# Design review: a nanobody against a bacterial DUF6883 domain-containing protein

Target sequence: MKLPGRDRAFVPERKLTAYLLSLSHPVGRAKARFFHRFGFDASNTDLLRDELLALALARHADVARTEHTAYGTKYVVDGSLSTPSGDEVVVRTVWMIEKSEPDARRFVTAYPA

Starting nanobody sequence: QVQLVETGGGLVQAGGSLRLSCATSGFTYRIPLMGWYRQAPGKERELVASITRLGLTDYADSVKGRFTISRDNAKNTISLEMNSLKPDDTAVYYCNIVEVGRPPHQNWGQGTQVTVSS

In silico complex, binder last:
Amino acid sequence: MKLPGRDRAFVPERKLTAYLLSLSHPVGRAKARFFHRFGFDASNTDLLRDELLALALARHADVARTEHTAYGTKYVVDGSLSTPSGDEVVVRTVWMIEKSEPDARRFVTAYPA
Amino acid sequence: QVQLVETGGGLVQAGGSLRLSCATSGFTYRIPLMGWYRQAPGKERELVASITRLGLTDYADSVKGRFTISRDNAKNTISLEMNSLKPDDTAVYYCNIVEVGRPPHQNWGQGTQVTVSS
Repeated sequence: MKLPGRDRAFVPERKLTAYLLSLSHPVGRAKARFFHRFGFDASNTDLLRDELLALALARHADVARTEHTAYGTKYVVDGSLSTPSGDEVVVRTVWMIEKSEPDARRFVTAYPA
Repeated sequence: QVQLVETGGGLVQAGGSLRLSCATSGFTYRIPLMGWYRQAPGKERELVASITRLGLTDYADSVKGRFTISRDNAKNTISLEMNSLKPDDTAVYYCNIVEVGRPPHQNWGQGTQVTVSS
């Protein structure tokens, strides 16, 4: 099973700059250290965004878990990213279809799988 | 003004090979995620291969193992090497930016016809 409506996936810029790549974020800094180790940082956020969007579209990336909540449905999708260091890494990504925005597939987070 | 020029199509027998090329120009920024699409008569345009700026590739199941996408960022070109061609691969092939989360821009080139005879 693939992410439903994956062609409508998007990654809010603030999610990358203020959370996923922020070494000072109290919750996200461990994830930020992971991505920084492989060459992603605030100077190249567009590279990480592109890799995450490509992962959402990837034919080899299946939905590993679906979680229904009061606010909508979360989809866990595992897949590969290429990185600026030249390594390929496997990550777990989380996408959300909110009841209030049923046309969107919003990126929530990513971390090592 | 963005321009996408597809070349390399033609008529080949089943089992044959073709190499498509896409010249890109007019972008005001680095080209992020690029893809090859195809459209057979009476069908919707479909993405068959994609490649990121960092070189991560993905393929439709119908072409996996037979097609290879590549890019040369210095020359602003995207290529599709097609091997073991089948009649079902007959279509007009287009390259474009792969836009996720928005409707595709209407910035298509004329495409290049690939016809695979049985």

The site on this DUF6883 protein centres on a helical stretch from D46 to L57, where acidic and nonpolar residues mingle. Around it lie the target's A58–H60 loop, a patch formed by F40 and S80–P84, and a loop near the N-terminus that carries D7. The 118-residue nanobody approaches mainly through CDR2, and both chains are numbered sequentially.

All structures and outcomes here come from a structural model: they are plausible predictions that no measurement has checked. Each mutant is built on the current lead and compared with it, beginning with the starting sequence.

## CDR2 along the helix

With the nanobody swap D58E, predicted binding suffers. D58 lies against the target's A58 and R59, hydrogen-bonding to the R59 backbone and to H60. Glutamate keeps the charge but reaches one carbon further, which may misplace it in this design. The model cannot position the mutant reliably, so that remains an inference.

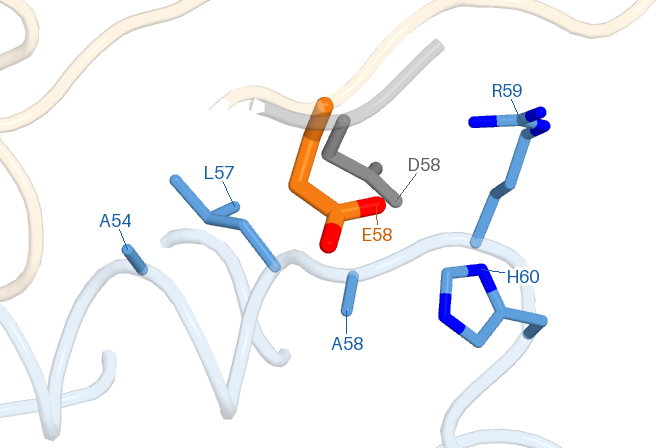
D58E beside target A58, R59 and H60, with the old side chain in gray, the new one in orange and target residues in blue. These views use one predicted model apiece and draw its polar contacts as dashes; the text counts only contacts that most of the models share.

As far as binding the target goes, R53L is predicted to be detrimental. The nanobody's R53 forms salt bridges with target D46 and D50 and rests against target L47. Leucine could offer a nonpolar contact, but has no charge to pair with the aspartates. No dependable binding arrangement emerges.

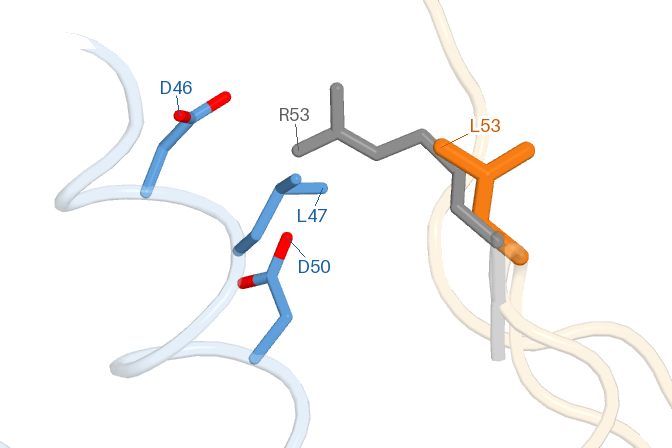
R53L beside target D46, L47 and D50.

In the T52G mutant, modelled recognition of the target is poorer than in the current lead. The nanobody's T52 touches target E51 and hydrogen-bonds to it. Glycine removes the hydroxyl and makes the backbone more flexible. Either could matter, and the mutant's placement is too uncertain to tell which.

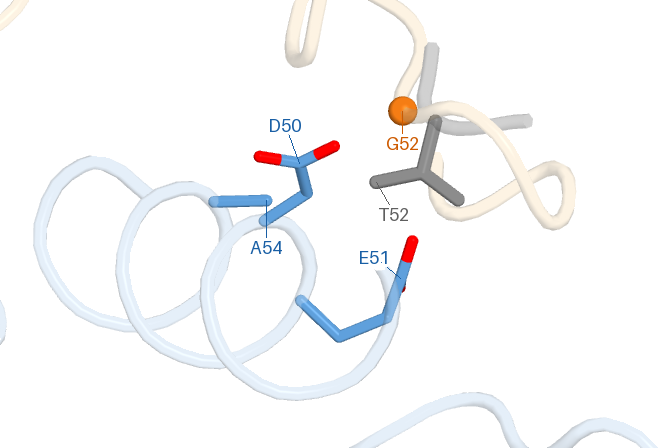
T52G beside target D50, E51 and A54.

The D58R mutant is expected to bind more weakly than the current lead. A short hydrogen-bond acceptor gives way to a long, positive donor, which seems a poor partner for the target's R59 backbone and H60. The model finds no convincing fit for it.

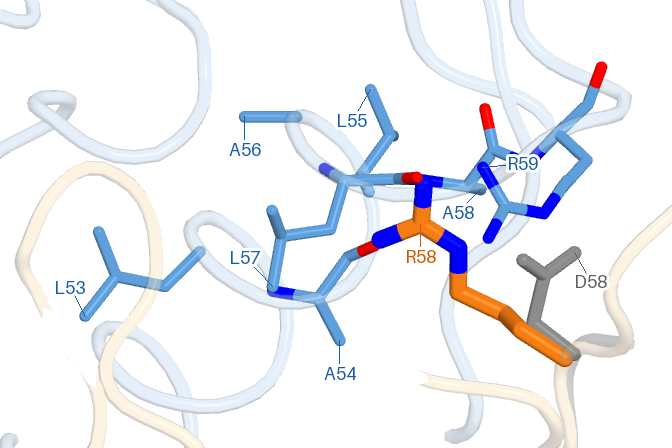
D58R overlaid on the earlier design's pose, near target L57, A58 and R59.

## CDR1 and CDR3 contacts

For P32I, the computed result is a gain in binding over the current lead. In CDR1, P32 touches target D50; isoleucine keeps that contact and also reaches target L53. Covering this leucine with a branched nonpolar side chain is a plausible source of the gain. It comes even though nanobody L33 loses contact with target A54, and nanobody D58 with target R59. P32I is carried forward.

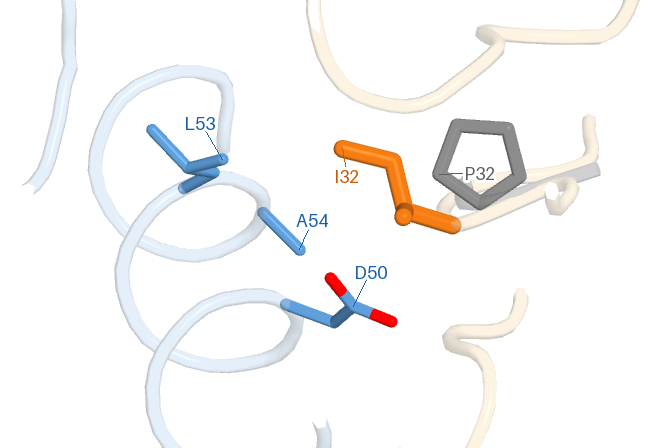
P32I beside target D50, L53 and A54, with the old binder overlaid on the new pose.

With P103A, predicted binding is essentially unaffected. Proline and alanine at this CDR3 position both only graze target D7, so there seems to be little at stake. The current lead keeps its proline.

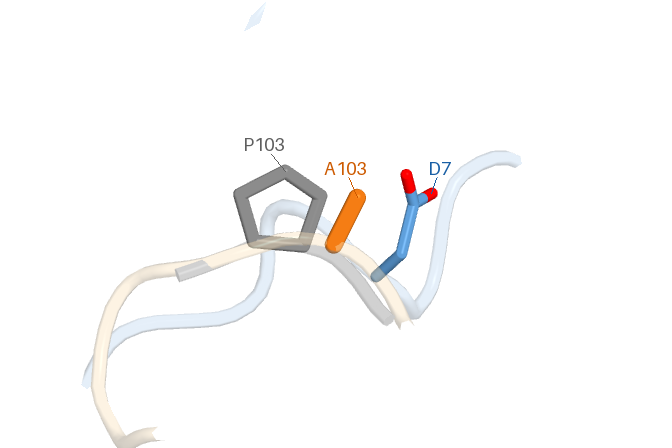
P103A beside target D7.

## The H60 loop

For binding, D58G is predicted to be strongly detrimental. In the current lead, the nanobody's D58 simply rests against target H60. Glycine leaves no side chain to do even that, and the model cannot settle on a complex. The drop is larger than this modest contact would suggest, so added backbone flexibility may contribute.

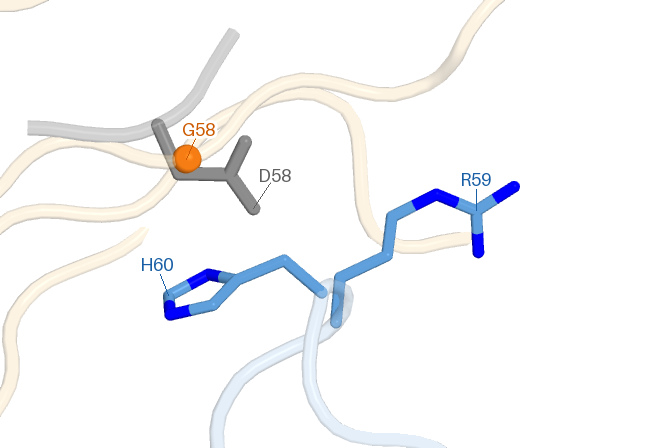
D58G beside target R59 and H60.

In the D58E mutant, now built on the I32 design, modelled recognition is improved over the current lead. Where aspartate only touches target H60, glutamate lies along A58, R59 and H60. It hydrogen-bonds to the backbone of R59 and H60, and to the H60 side chain.

The same swap fares worse on the starting sequence, and the two backgrounds differ only by P32I. A likely reading is that I32 shifts the nanobody enough for the longer acid to span a gap that aspartate no longer bridges. D58E joins the current lead.

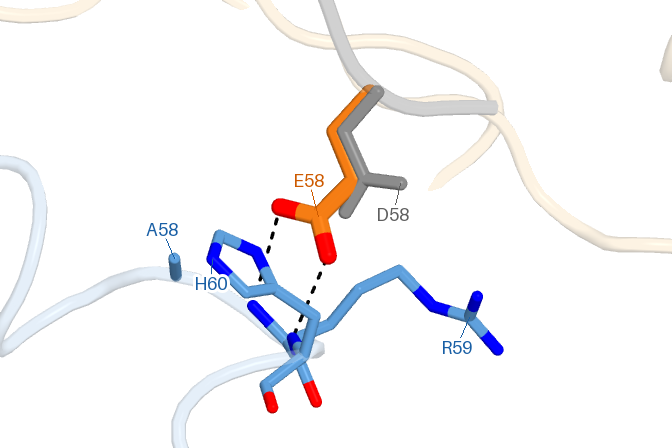
D58E beside target A58, R59 and H60.

## The tip of CDR2

The L54P mutant is expected to bind far more weakly than the current lead. The nanobody's L54 nestles among target F40, L47, E51, S82, T83 and P84, while its backbone hydrogen-bonds to E51. Proline is shorter, restricts the loop and has no backbone NH to donate. It probably spoils both the fit and the hydrogen bond, though the model gives no trustworthy structure to confirm this.

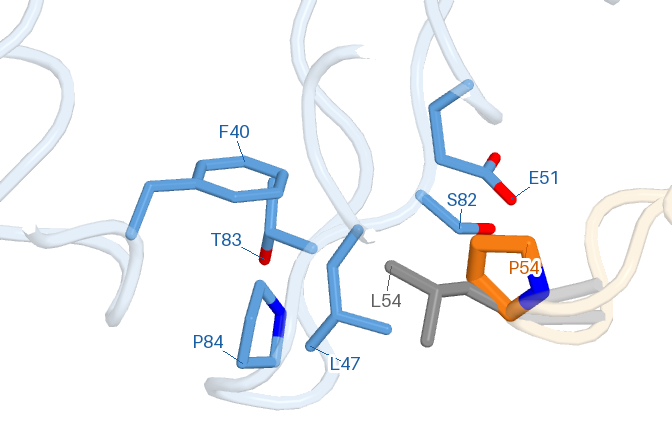
L54P overlaid on the earlier design's pose, among target F40, L47, E51 and S82–P84.

For Y29F and R53S together, the computed result is a large loss in binding relative to the current lead. Neither tyrosine nor phenylalanine at nanobody position 29 makes a lasting target contact. The nanobody's R53, by contrast, pairs with target D46 and D50, leans on L47 and D50, and hydrogen-bonds through its backbone to E51. Serine merely brushes D50 and E51. The contacts point to R53S, but this mutant alone cannot separate the swaps.

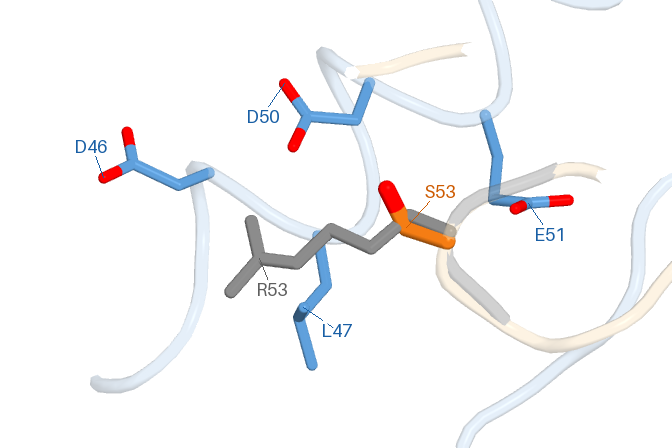
R53S beside target D46, L47, D50 and E51.

With L54H, predicted binding suffers badly. Histidine can keep a backbone NH, but it brings a flat, polar ring into the space leucine fills beside target F40, L47 and P84. The mutant cannot be placed with any certainty. Taken with the proline result, this suggests that the pocket needs leucine's shape and nonpolar surface.

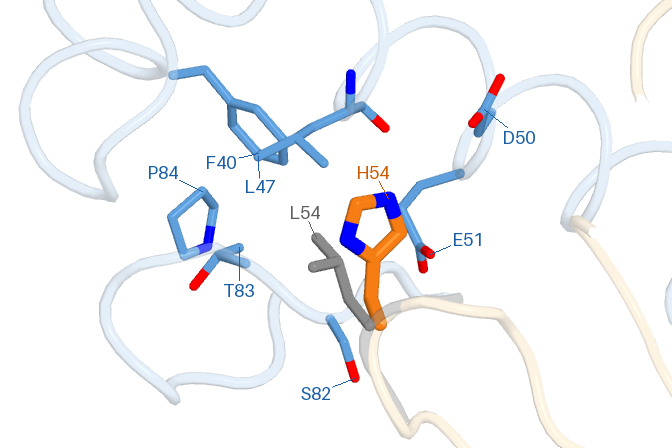
L54H overlaid on the earlier design's pose, among target F40, L47, E51 and S82–P84.

As far as binding goes, R53K is predicted to be detrimental. Lysine still touches target L47, but the salt bridges to D46 and D50 and the backbone bond to E51 disappear. Nanobody L33 also loses its contact with target L57. Positive charge alone appears insufficient: arginine's broad guanidinium group can probably engage the neighbouring carboxylates in a way that lysine's amine cannot.

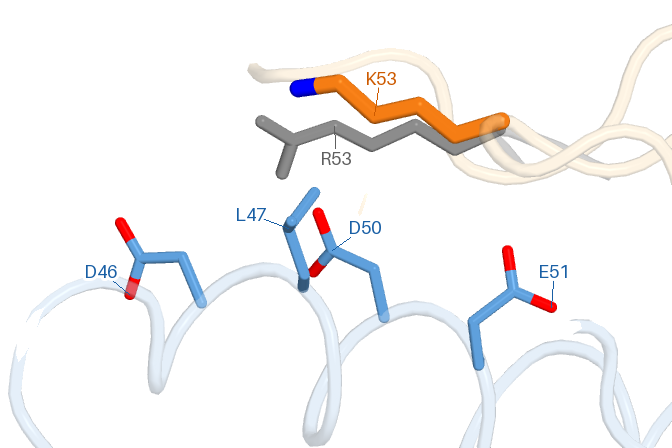
R53K beside target D46, L47, D50 and E51.

In the R53M mutant, modelled recognition is much poorer than in the current lead. Methionine mimics arginine's long nonpolar stem but cannot form salt bridges with target D46 and D50, and no reliable complex results. As with leucine, nonpolar bulk seems no substitute for the charged tip.

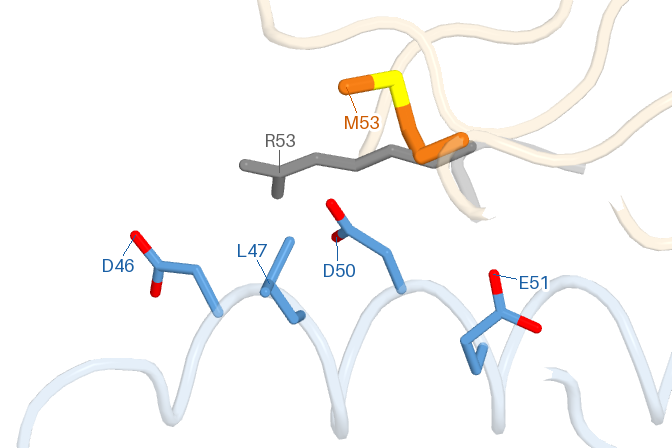
R53M beside target D46, L47, D50 and E51.

The R53S mutant, this time without Y29F, is expected to bind far more weakly than the current lead. Serine again gives up the salt bridges and only skims target D50 and E51. This swap is therefore enough to account for the double mutant's large loss.

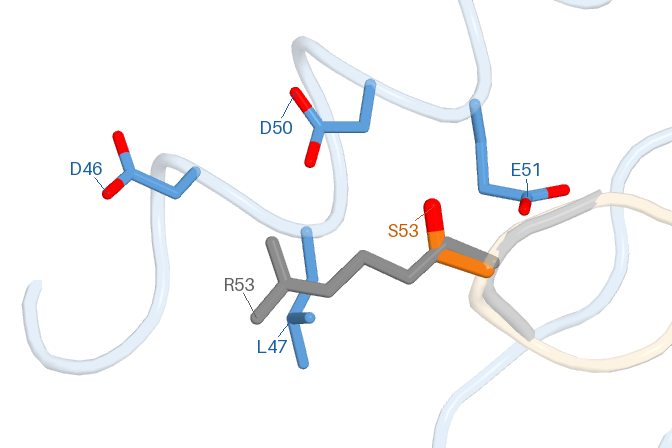
R53S beside target D46, L47, D50 and E51.

## The flanks of CDR2 and the D7 loop

For E58H, the computed result is a large loss in binding relative to the current lead. The nanobody's E58 hydrogen-bonds to the target's R59–H60 backbone and to the H60 side chain. Histidine is polar too, but lacks the negative charge and flexible reach that probably make those bonds possible. Its position against the target is left unresolved.

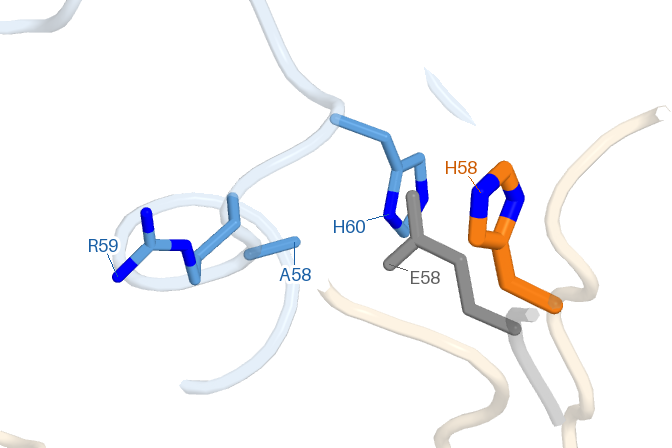
E58H beside target A58, R59 and H60.

With M34S and T52S together, predicted binding improves. Nanobody position 34 has no persistent target contact as either methionine or serine. At position 52, serine keeps the hydrogen bond to target E51 and drops threonine's contact with target A54. Unlike glycine, it preserves the hydroxyl, which may be the feature that matters. These contacts do not explain the gain, and neither swap is tested alone, so neither can take the credit. Both are carried forward.

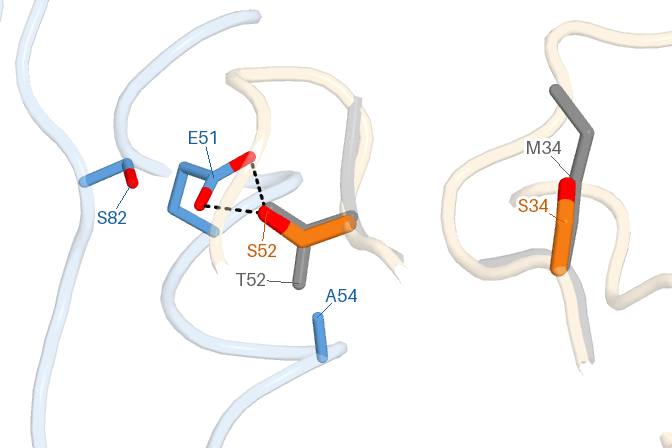
T52S and M34S, with target E51, A54 and S82 drawn.

As far as binding the target goes, P104L is predicted to be beneficial. The nanobody's P104 rests on target D7. Leucine keeps that contact, adds a backbone-to-backbone hydrogen bond with D7 and reaches target L57. Nearby, nanobody R102 comes to lie against target F10. Replacing proline frees a backbone NH and extends the nonpolar side chain, which together may seat CDR3 between the target's loop and helix. P104L is kept.

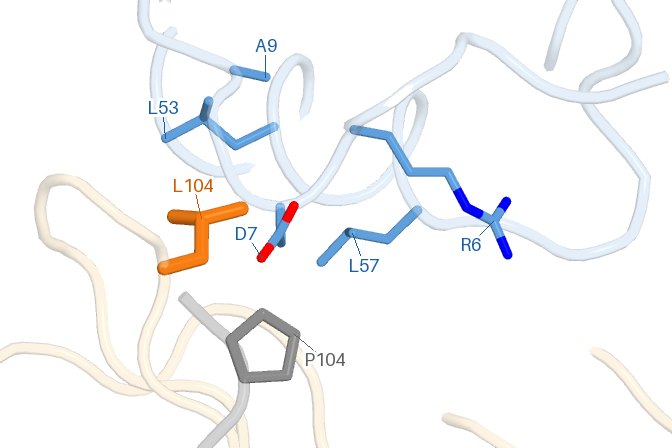
P104L near target R6, D7, A9, L53 and L57, with the old binder overlaid on the new pose.

## The assembled interface

The best design overall carries P32I, M34S, T52S, D58E and P104L. It is predicted to bind far better than the starting nanobody, and the model is confident of its interface.

Final nanobody sequence: QVQLVETGGGLVQAGGSLRLSCATSGFTYRIILSGWYRQAPGKERELVASISRLGLTEYADSVKGRFTISRDNAKNTISLEMNSLKPDDTAVYYCNIVEVGRPLHQNWGQGTQVTVSS

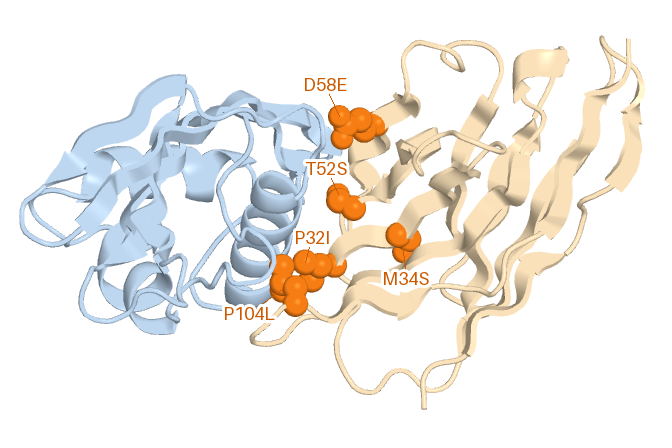
The whole final complex, with the target in pale blue, the nanobody in pale orange and side chains that differ from the start as orange spheres.

The predictions favor an interface anchored by CDR2. Nanobody position 53 needs arginine to pair with target D46 and D50, and position 54 suits leucine in the pocket bounded by target F40, L47 and P84. A small hydroxyl side chain at nanobody position 52 serves target E51. The target's R59–H60 loop favors an acid at nanobody position 58, with glutamate preferred once I32 is present.

Around that core, the model favors nonpolar cover for the target's helix: nanobody I32 on target L53, and nanobody L104 on target L57, with its backbone bonded to target D7. In the final complex, nanobody L33 and V98 also meet target L57. Nanobody R30 pairs with target D46 and D50 while sitting close to the like charge of target R49. Those last residues are never varied, so their value is untested.

On the nanobody, the predictions argue against replacing R53, even with lysine, against proline or histidine at 54, against glycine at 52, and against glycine, arginine or histidine at 58. They also favor rechecking the length of the acid at 58 whenever a change elsewhere shifts the fit.